# Tuning a minibinder against a Myb-like domain

An asparagine flanked by basic side chains sits in the middle of the binding site on this target, a Myb-like domain-containing protein from Aphanomyces astaci. All structures and outcomes described here were computed, and none was checked by experiment.

Target sequence: MSTPTKSRFTEDEDILLLREINGRLPFMAKRGQVMVRWSAVAEAVQSQDGFDRPGFDGKRAQNRFTLLLEGHRHKDEEGKRASGTDEGYGEKFQLLDDLLSAFDDWKNEEKVRLEEVQQEADRVDAMAATIRDEAMKSLGKLAWQ

Starting 93-residue minibinder: SKEKKKALAKDIKALISQVEELIEQLKEAIKKTKDPELAEEMVDLVDLAEEFIEDTTAALEDEDGIEDYNEYKDLLKVLIFFLKDIMEEADNQ

That asparagine, target N63, initially formed hydrogen bonds with D47 and E51 on binder helix 2, while binder L48 lay against target N63, T66 and L67. Binder helix 3 reached from the target's loop residue R8 to its helical residues E70, H74 and K80. Each mutant was built from, and compared with, the best design so far, called the incumbent. All swaps were in the binder.

## E37I/D47S

On helix 2, E37 formed a salt bridge with target R31, and D47 contacted target K59, R60 and N63. Predicted affinity was essentially unchanged, so the starting design stayed. The binder shifted: I37 met target K111 and L114, while S47 only grazed K59 and N63. New packing may have offset the lost polar contacts.

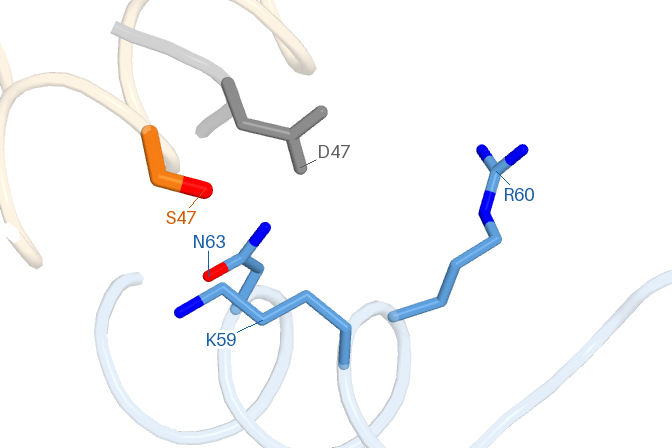
D47S beside target K59, R60 and N63, with the old side chain gray, the new one orange and target residues blue. In every panel, a dashed line is a polar contact in that particular model; the text counts only contacts that most of the models share.

## E37I/Y72F/K84E

E37 paired with target R31; on helix 3, Y72 brushed target R8 and K84 had no steady partner. The calculation favored this mutant, which became the incumbent. F72 packed against R8, and binder E40 took over R31, while I37 and E84 made no lasting contact. Aromatic packing against arginine may have helped, although no swap was isolated.

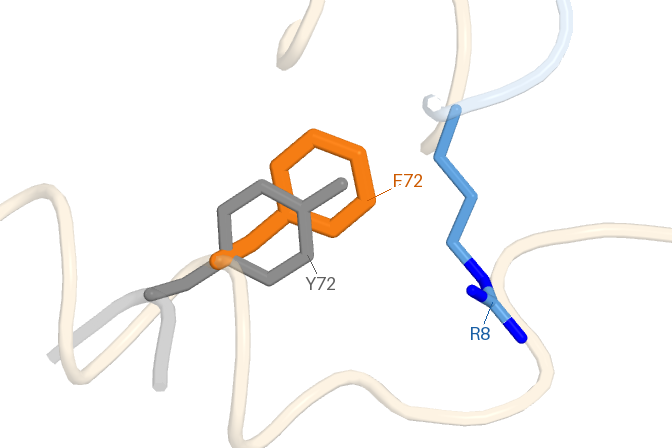
Y72F beside target R8.

## D68K/F72Q

On helix 3, D68 lightly touched target R8, and F72 rested against it. Predicted affinity decreased sharply. Q72 lost that contact, and K68 only skimmed target R8 and F9. Removing the ring while placing a positive charge near arginine probably suited this loop poorly.

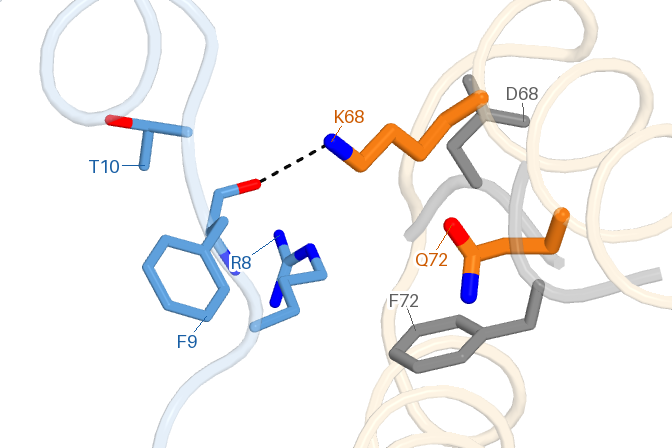
D68K/F72Q with target R8, F9 and T10.

## E51K/D62N/F81A

E51 lay against target R60 and hydrogen-bonded to N63. D62, also on helix 2, had no steady contact, and F81 on helix 3 touched target H74. The mutant was strongly disfavored by the calculation. No reliable pose emerged, but repulsion between K51 and R60 is a plausible cause.

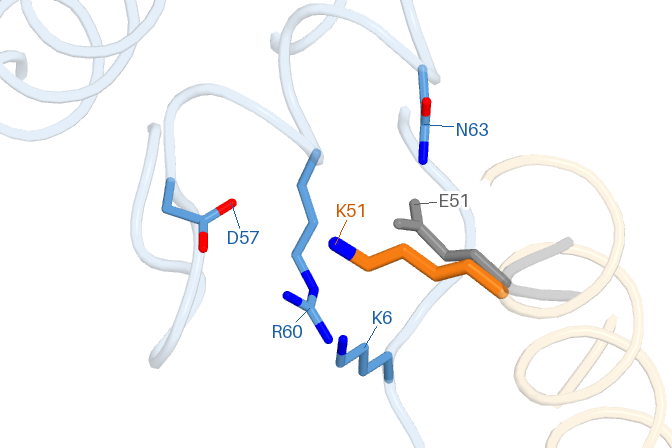
E51K overlaid on the incumbent's pose, with target K6, D57, R60 and N63.

## E51T/F72Y

E51 engaged target R60 and N63, and F72 leaned on target R8. This pair was computed to be highly unfavorable, and the binder could not be placed with confidence. Threonine lacks glutamate's reach and charge, though restoring the tyrosine may also have cost something.

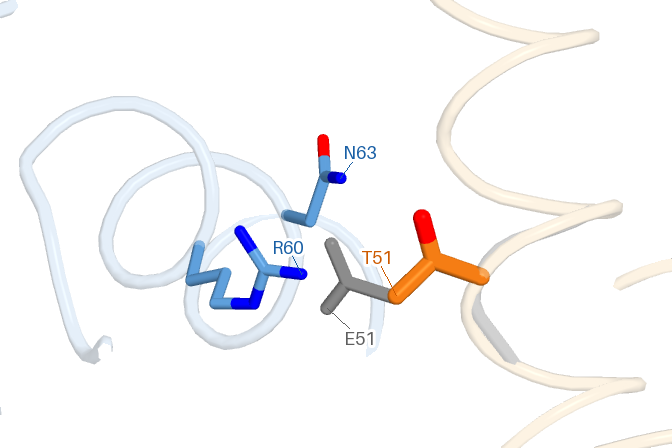
E51T overlaid on the incumbent's pose, with target R60 and N63.

## D47L/E67Q/E71V

D47 rested on target K59. On helix 3, E67 grazed target R8, while E71 bridged target R8 and R64 despite lying near the target's acidic D14. A large decrease in predicted affinity followed. The pose was uncertain; stripping acids from the binder probably weakened its attraction to this basic surface.

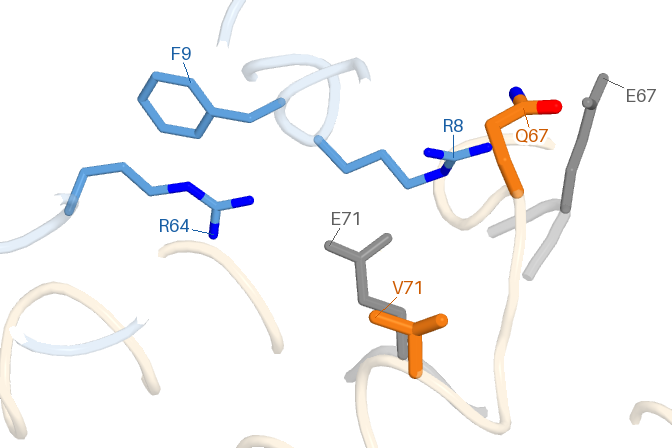
E67Q/E71V overlaid on the incumbent's pose, with target R8, F9 and R64.

## L48S/D62L

L48 nestled against target N63, T66 and L67, whereas D62 had no stable partner. The calculation heavily disfavored these swaps and gave no dependable pose. Small, polar serine would probably leave the leucine's space unfilled, though D62L may share the blame.

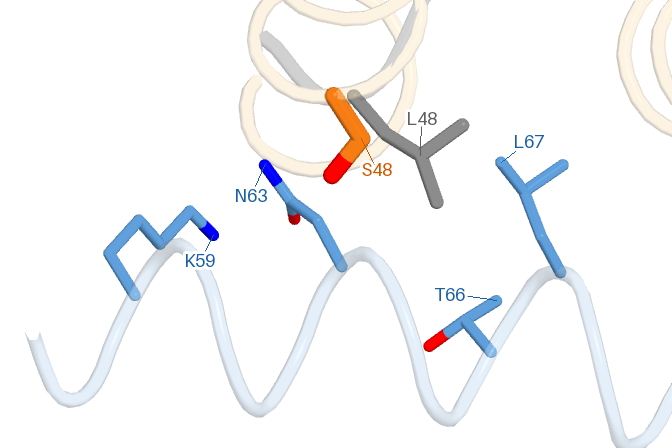
L48S overlaid on the incumbent's pose, with target K59, N63, T66 and L67.

## D47S/L48V/E51D

D47, L48 and E51 surrounded target N63 and also reached target K59, R60, T66 and L67. Shortening them together was computed to be very unfavorable. All still contacted N63, but S47 lost K59, V48 lost L67 and D51 lost R60. Binder D55 and L75 picked up R60 and L67, respectively, apparently without making up the difference.

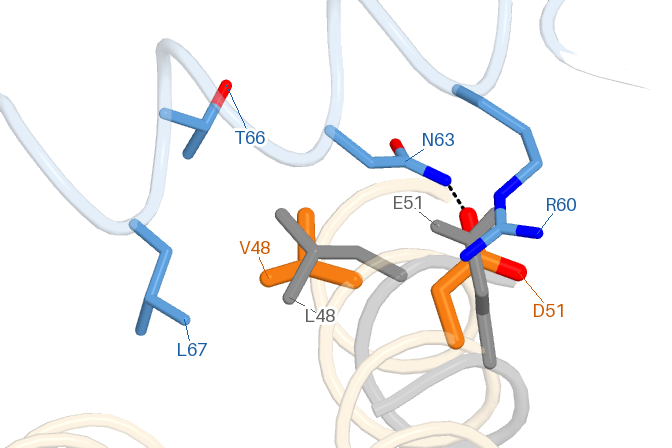
L48V/E51D with target R60, N63, T66 and L67.

## E71D/F81R

E71 formed salt bridges with target R8 and R64, and F81 lay on target H74. Predicted affinity decreased. D71 held no steady contact, and R81 merely brushed target H74 and E77. Aspartate kept the charge but seemed too short to reach the arginines.

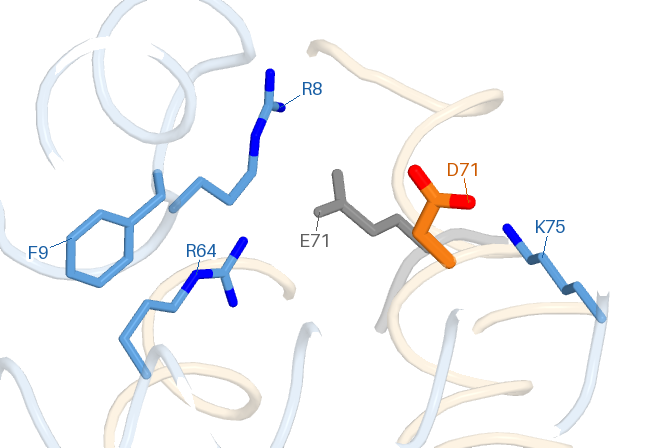
E71D with target R8, F9, R64 and K75.

## E51D/D62Q

E51 packed against target R60 and N63, while D62 lacked a regular partner. The calculation disfavored the pair. D51 formed a salt bridge with R60 and kept the N63 hydrogen bond but lost the packing; Q62 grazed target T5. Glutamate's extra methylene may have supplied useful contact surface.

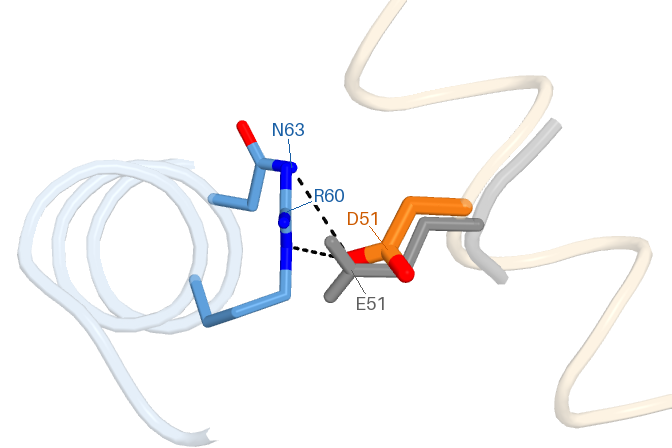
E51D with target R60 and N63.

## L15K/E51D/A58E

Neither L15 on helix 1 nor A58 on helix 2 steadily touched the target; E51 contacted target R60 and N63. Here predicted affinity decreased greatly. D51 again made polar contacts without packing, and E58 met target S7. K15 stayed off the interface, so the larger penalty might reflect a disturbed binder fold.

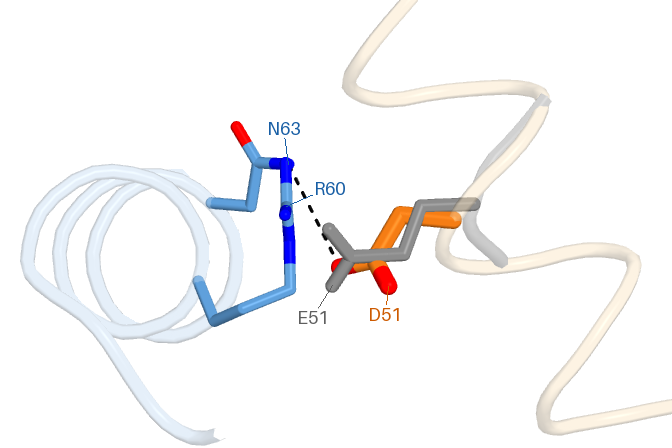
E51D beside target R60 and N63.

## L48K/E67D/L75V

L48 covered target N63, T66 and L67. On helix 3, E67 skimmed target R8, and L75 skimmed target R64 and L67. The combination was computed to be strongly unfavorable, leaving the pose unresolved. Lysine at 48 would put positive charge into a packed patch with basic neighbors.

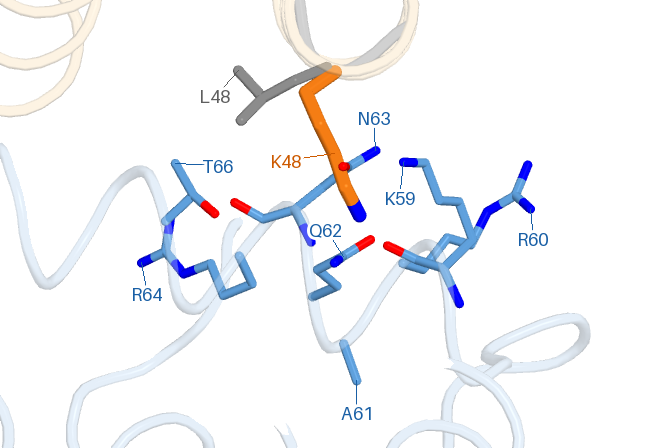
L48K overlaid on the incumbent's pose, with target residues including K59, N63, R64 and T66.

## E40V/L48R/E71P

E40 on helix 2 paired with target R31, L48 met target N63, T66 and L67, and E71 bridged target R8 and R64. Predicted affinity decreased steeply, and no trustworthy pose was found. Lost acids, a bulky cation at 48 and a proline in helix 3 could each have contributed.

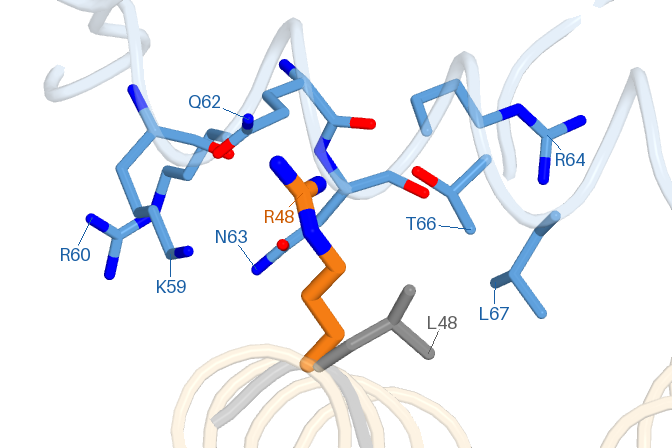
L48R overlaid on the incumbent's pose, with target residues including R60, N63, T66 and L67.

## D62L/E67T

D62 had no persistent contact, and E67 only brushed target R8. The calculation strongly disfavored this mutant. L62 and T67 were similarly peripheral, although binder E71 lost its bridge to target R64 and moved away from target D14. These contacts do not readily explain so large an effect.

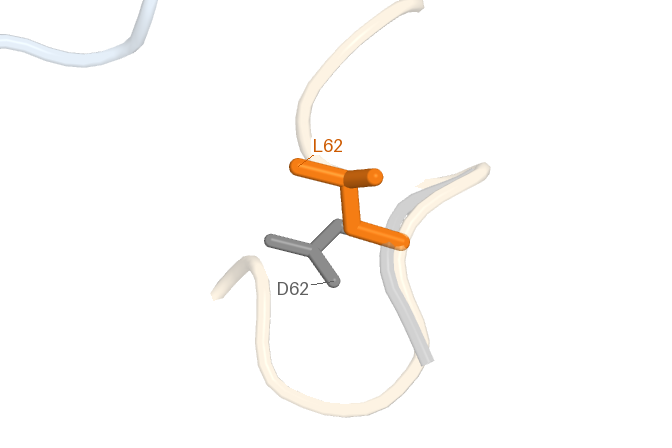
D62L, with the incumbent overlaid on the mutant's pose and no target residue close enough to draw.

## F52Q/D62Q

On helix 2, F52 pressed against target L67, while D62 had no steady partner. Predicted affinity increased, and this mutant became the incumbent. Q52 only grazed L67, and Q62 grazed target T5 and S7. Elsewhere, binder I37 reached target L114, and binder E41 and D55 formed salt bridges with target K107 and R60, respectively. Binder E71 also left target D14, although binder V78 lost target H74. The gain may therefore have come from a resettled interface more than from direct glutamine contacts.

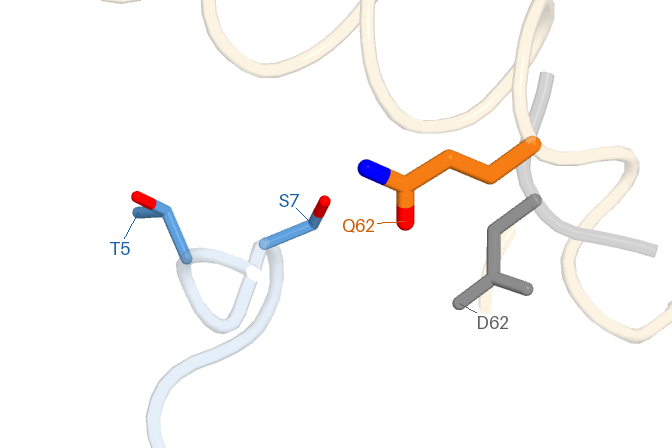
D62Q with target T5 and S7.

## E51D/F82L

E51 now had a salt bridge to target R60 alongside its packing and N63 hydrogen bond; F82 on helix 3 covered target T66 and E70. The calculation showed no real preference, and the incumbent stayed. L82 retained E70. D51 kept the polar contacts and this time packed against R60, perhaps explaining why it was tolerated.

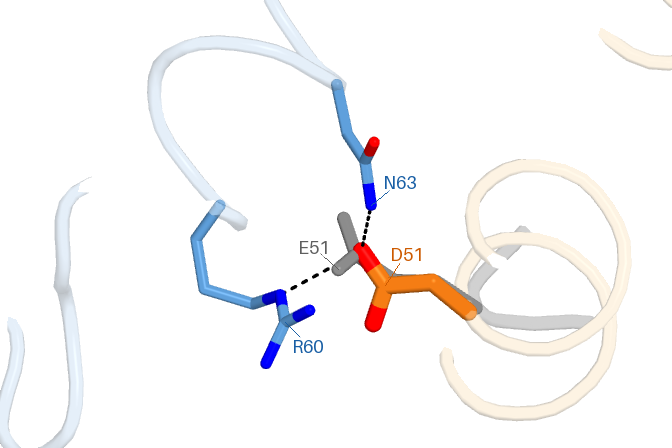
E51D next to target R60 and N63.

## D47S/E51D

D47 lay along target K59, and E51 held target R60 and N63. These swaps were computed to be unfavorable. S47 made only glancing contacts, and D51 kept just the N63 hydrogen bond. Each swap had appeared in a neutral mutant, but together they seemed to loosen the hold on K59 and R60.

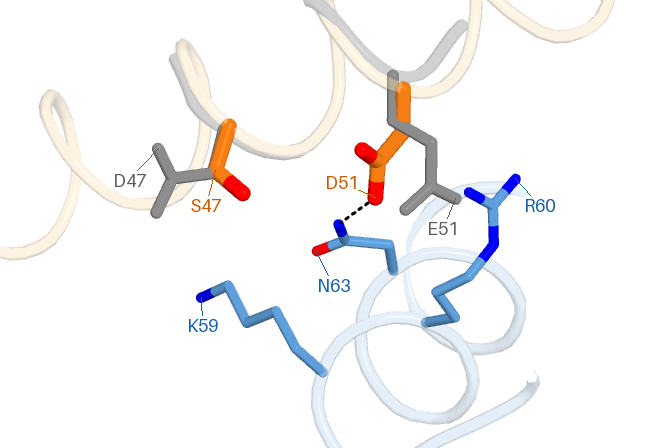
D47S/E51D with target K59, R60 and N63.

## L48V/F81R/F82L

L48 sat on target N63, T66 and L67, F81 brushed target H74 and E77, and F82 met target T66 and E70. The mutant was disfavored by the calculation. V48 kept the same partners, R81 gained a hydrogen bond to H74 and a salt bridge to E77, and L82 lost T66. Thinner packing from the smaller side chains may have outweighed the polar gains.

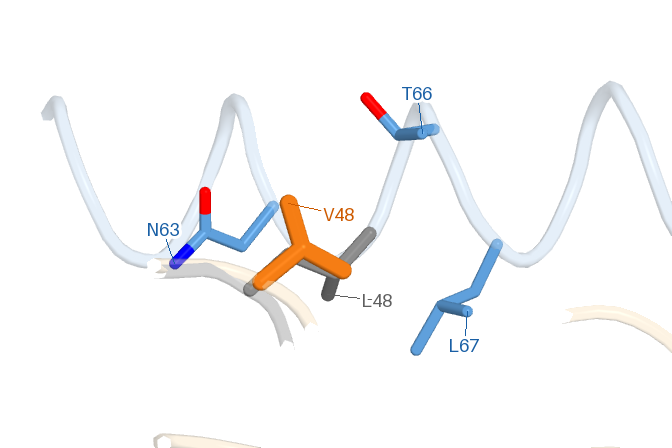
L48V with target N63, T66 and L67.

## The resulting design

The overall best design carried E37I/Y72F/K84E and F52Q/D62Q. The calculation strongly favored it over the start and modelled its interface with confidence.

Final sequence: SKEKKKALAKDIKALISQVEELIEQLKEAIKKTKDPILAEEMVDLVDLAEEQIEDTTAALEQEDGIEDYNEFKDLLKVLIFFLEDIMEEADNQ

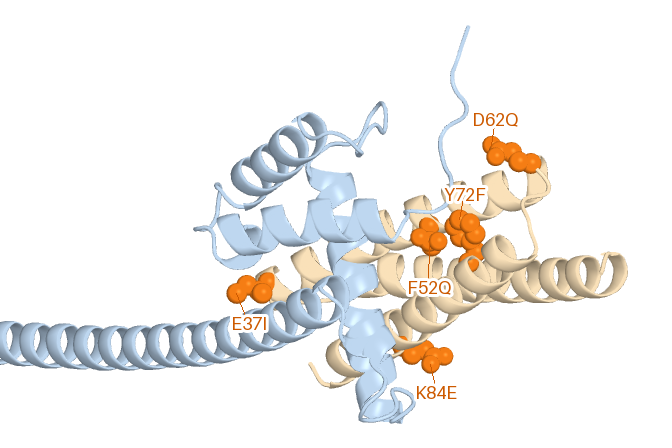
The final complex, with the target pale blue, the binder pale orange and side chains that differ from the start as orange spheres.

## What this target wants from a binder

The predictions favor an acidic face around a hydrophobic center. On binder helix 2, that means leucine at 48 against target N63, T66 and L67, and glutamate at 51 reaching target R60 and N63; aspartate there was tolerated in only one combination. Binder E40, E41, D44 and D55 supplied acids for target R31, K107, K59 and R60, respectively, with binder D47 also resting on K59 and I37 packing against target R31 and L114.

On helix 3, the predictions favor D68, E71 and an aromatic F72 around target R8, with hydrophobic V78 and F82 against the target helix near E70. Binder position 52 did not need a ring.

Because the swaps came in groups, individual effects remain inferences. Even so, the predictions argue against small, polar or positive residues at 48, lysine or threonine at 51, leucine at 62, and shortening or removing the acid at 71.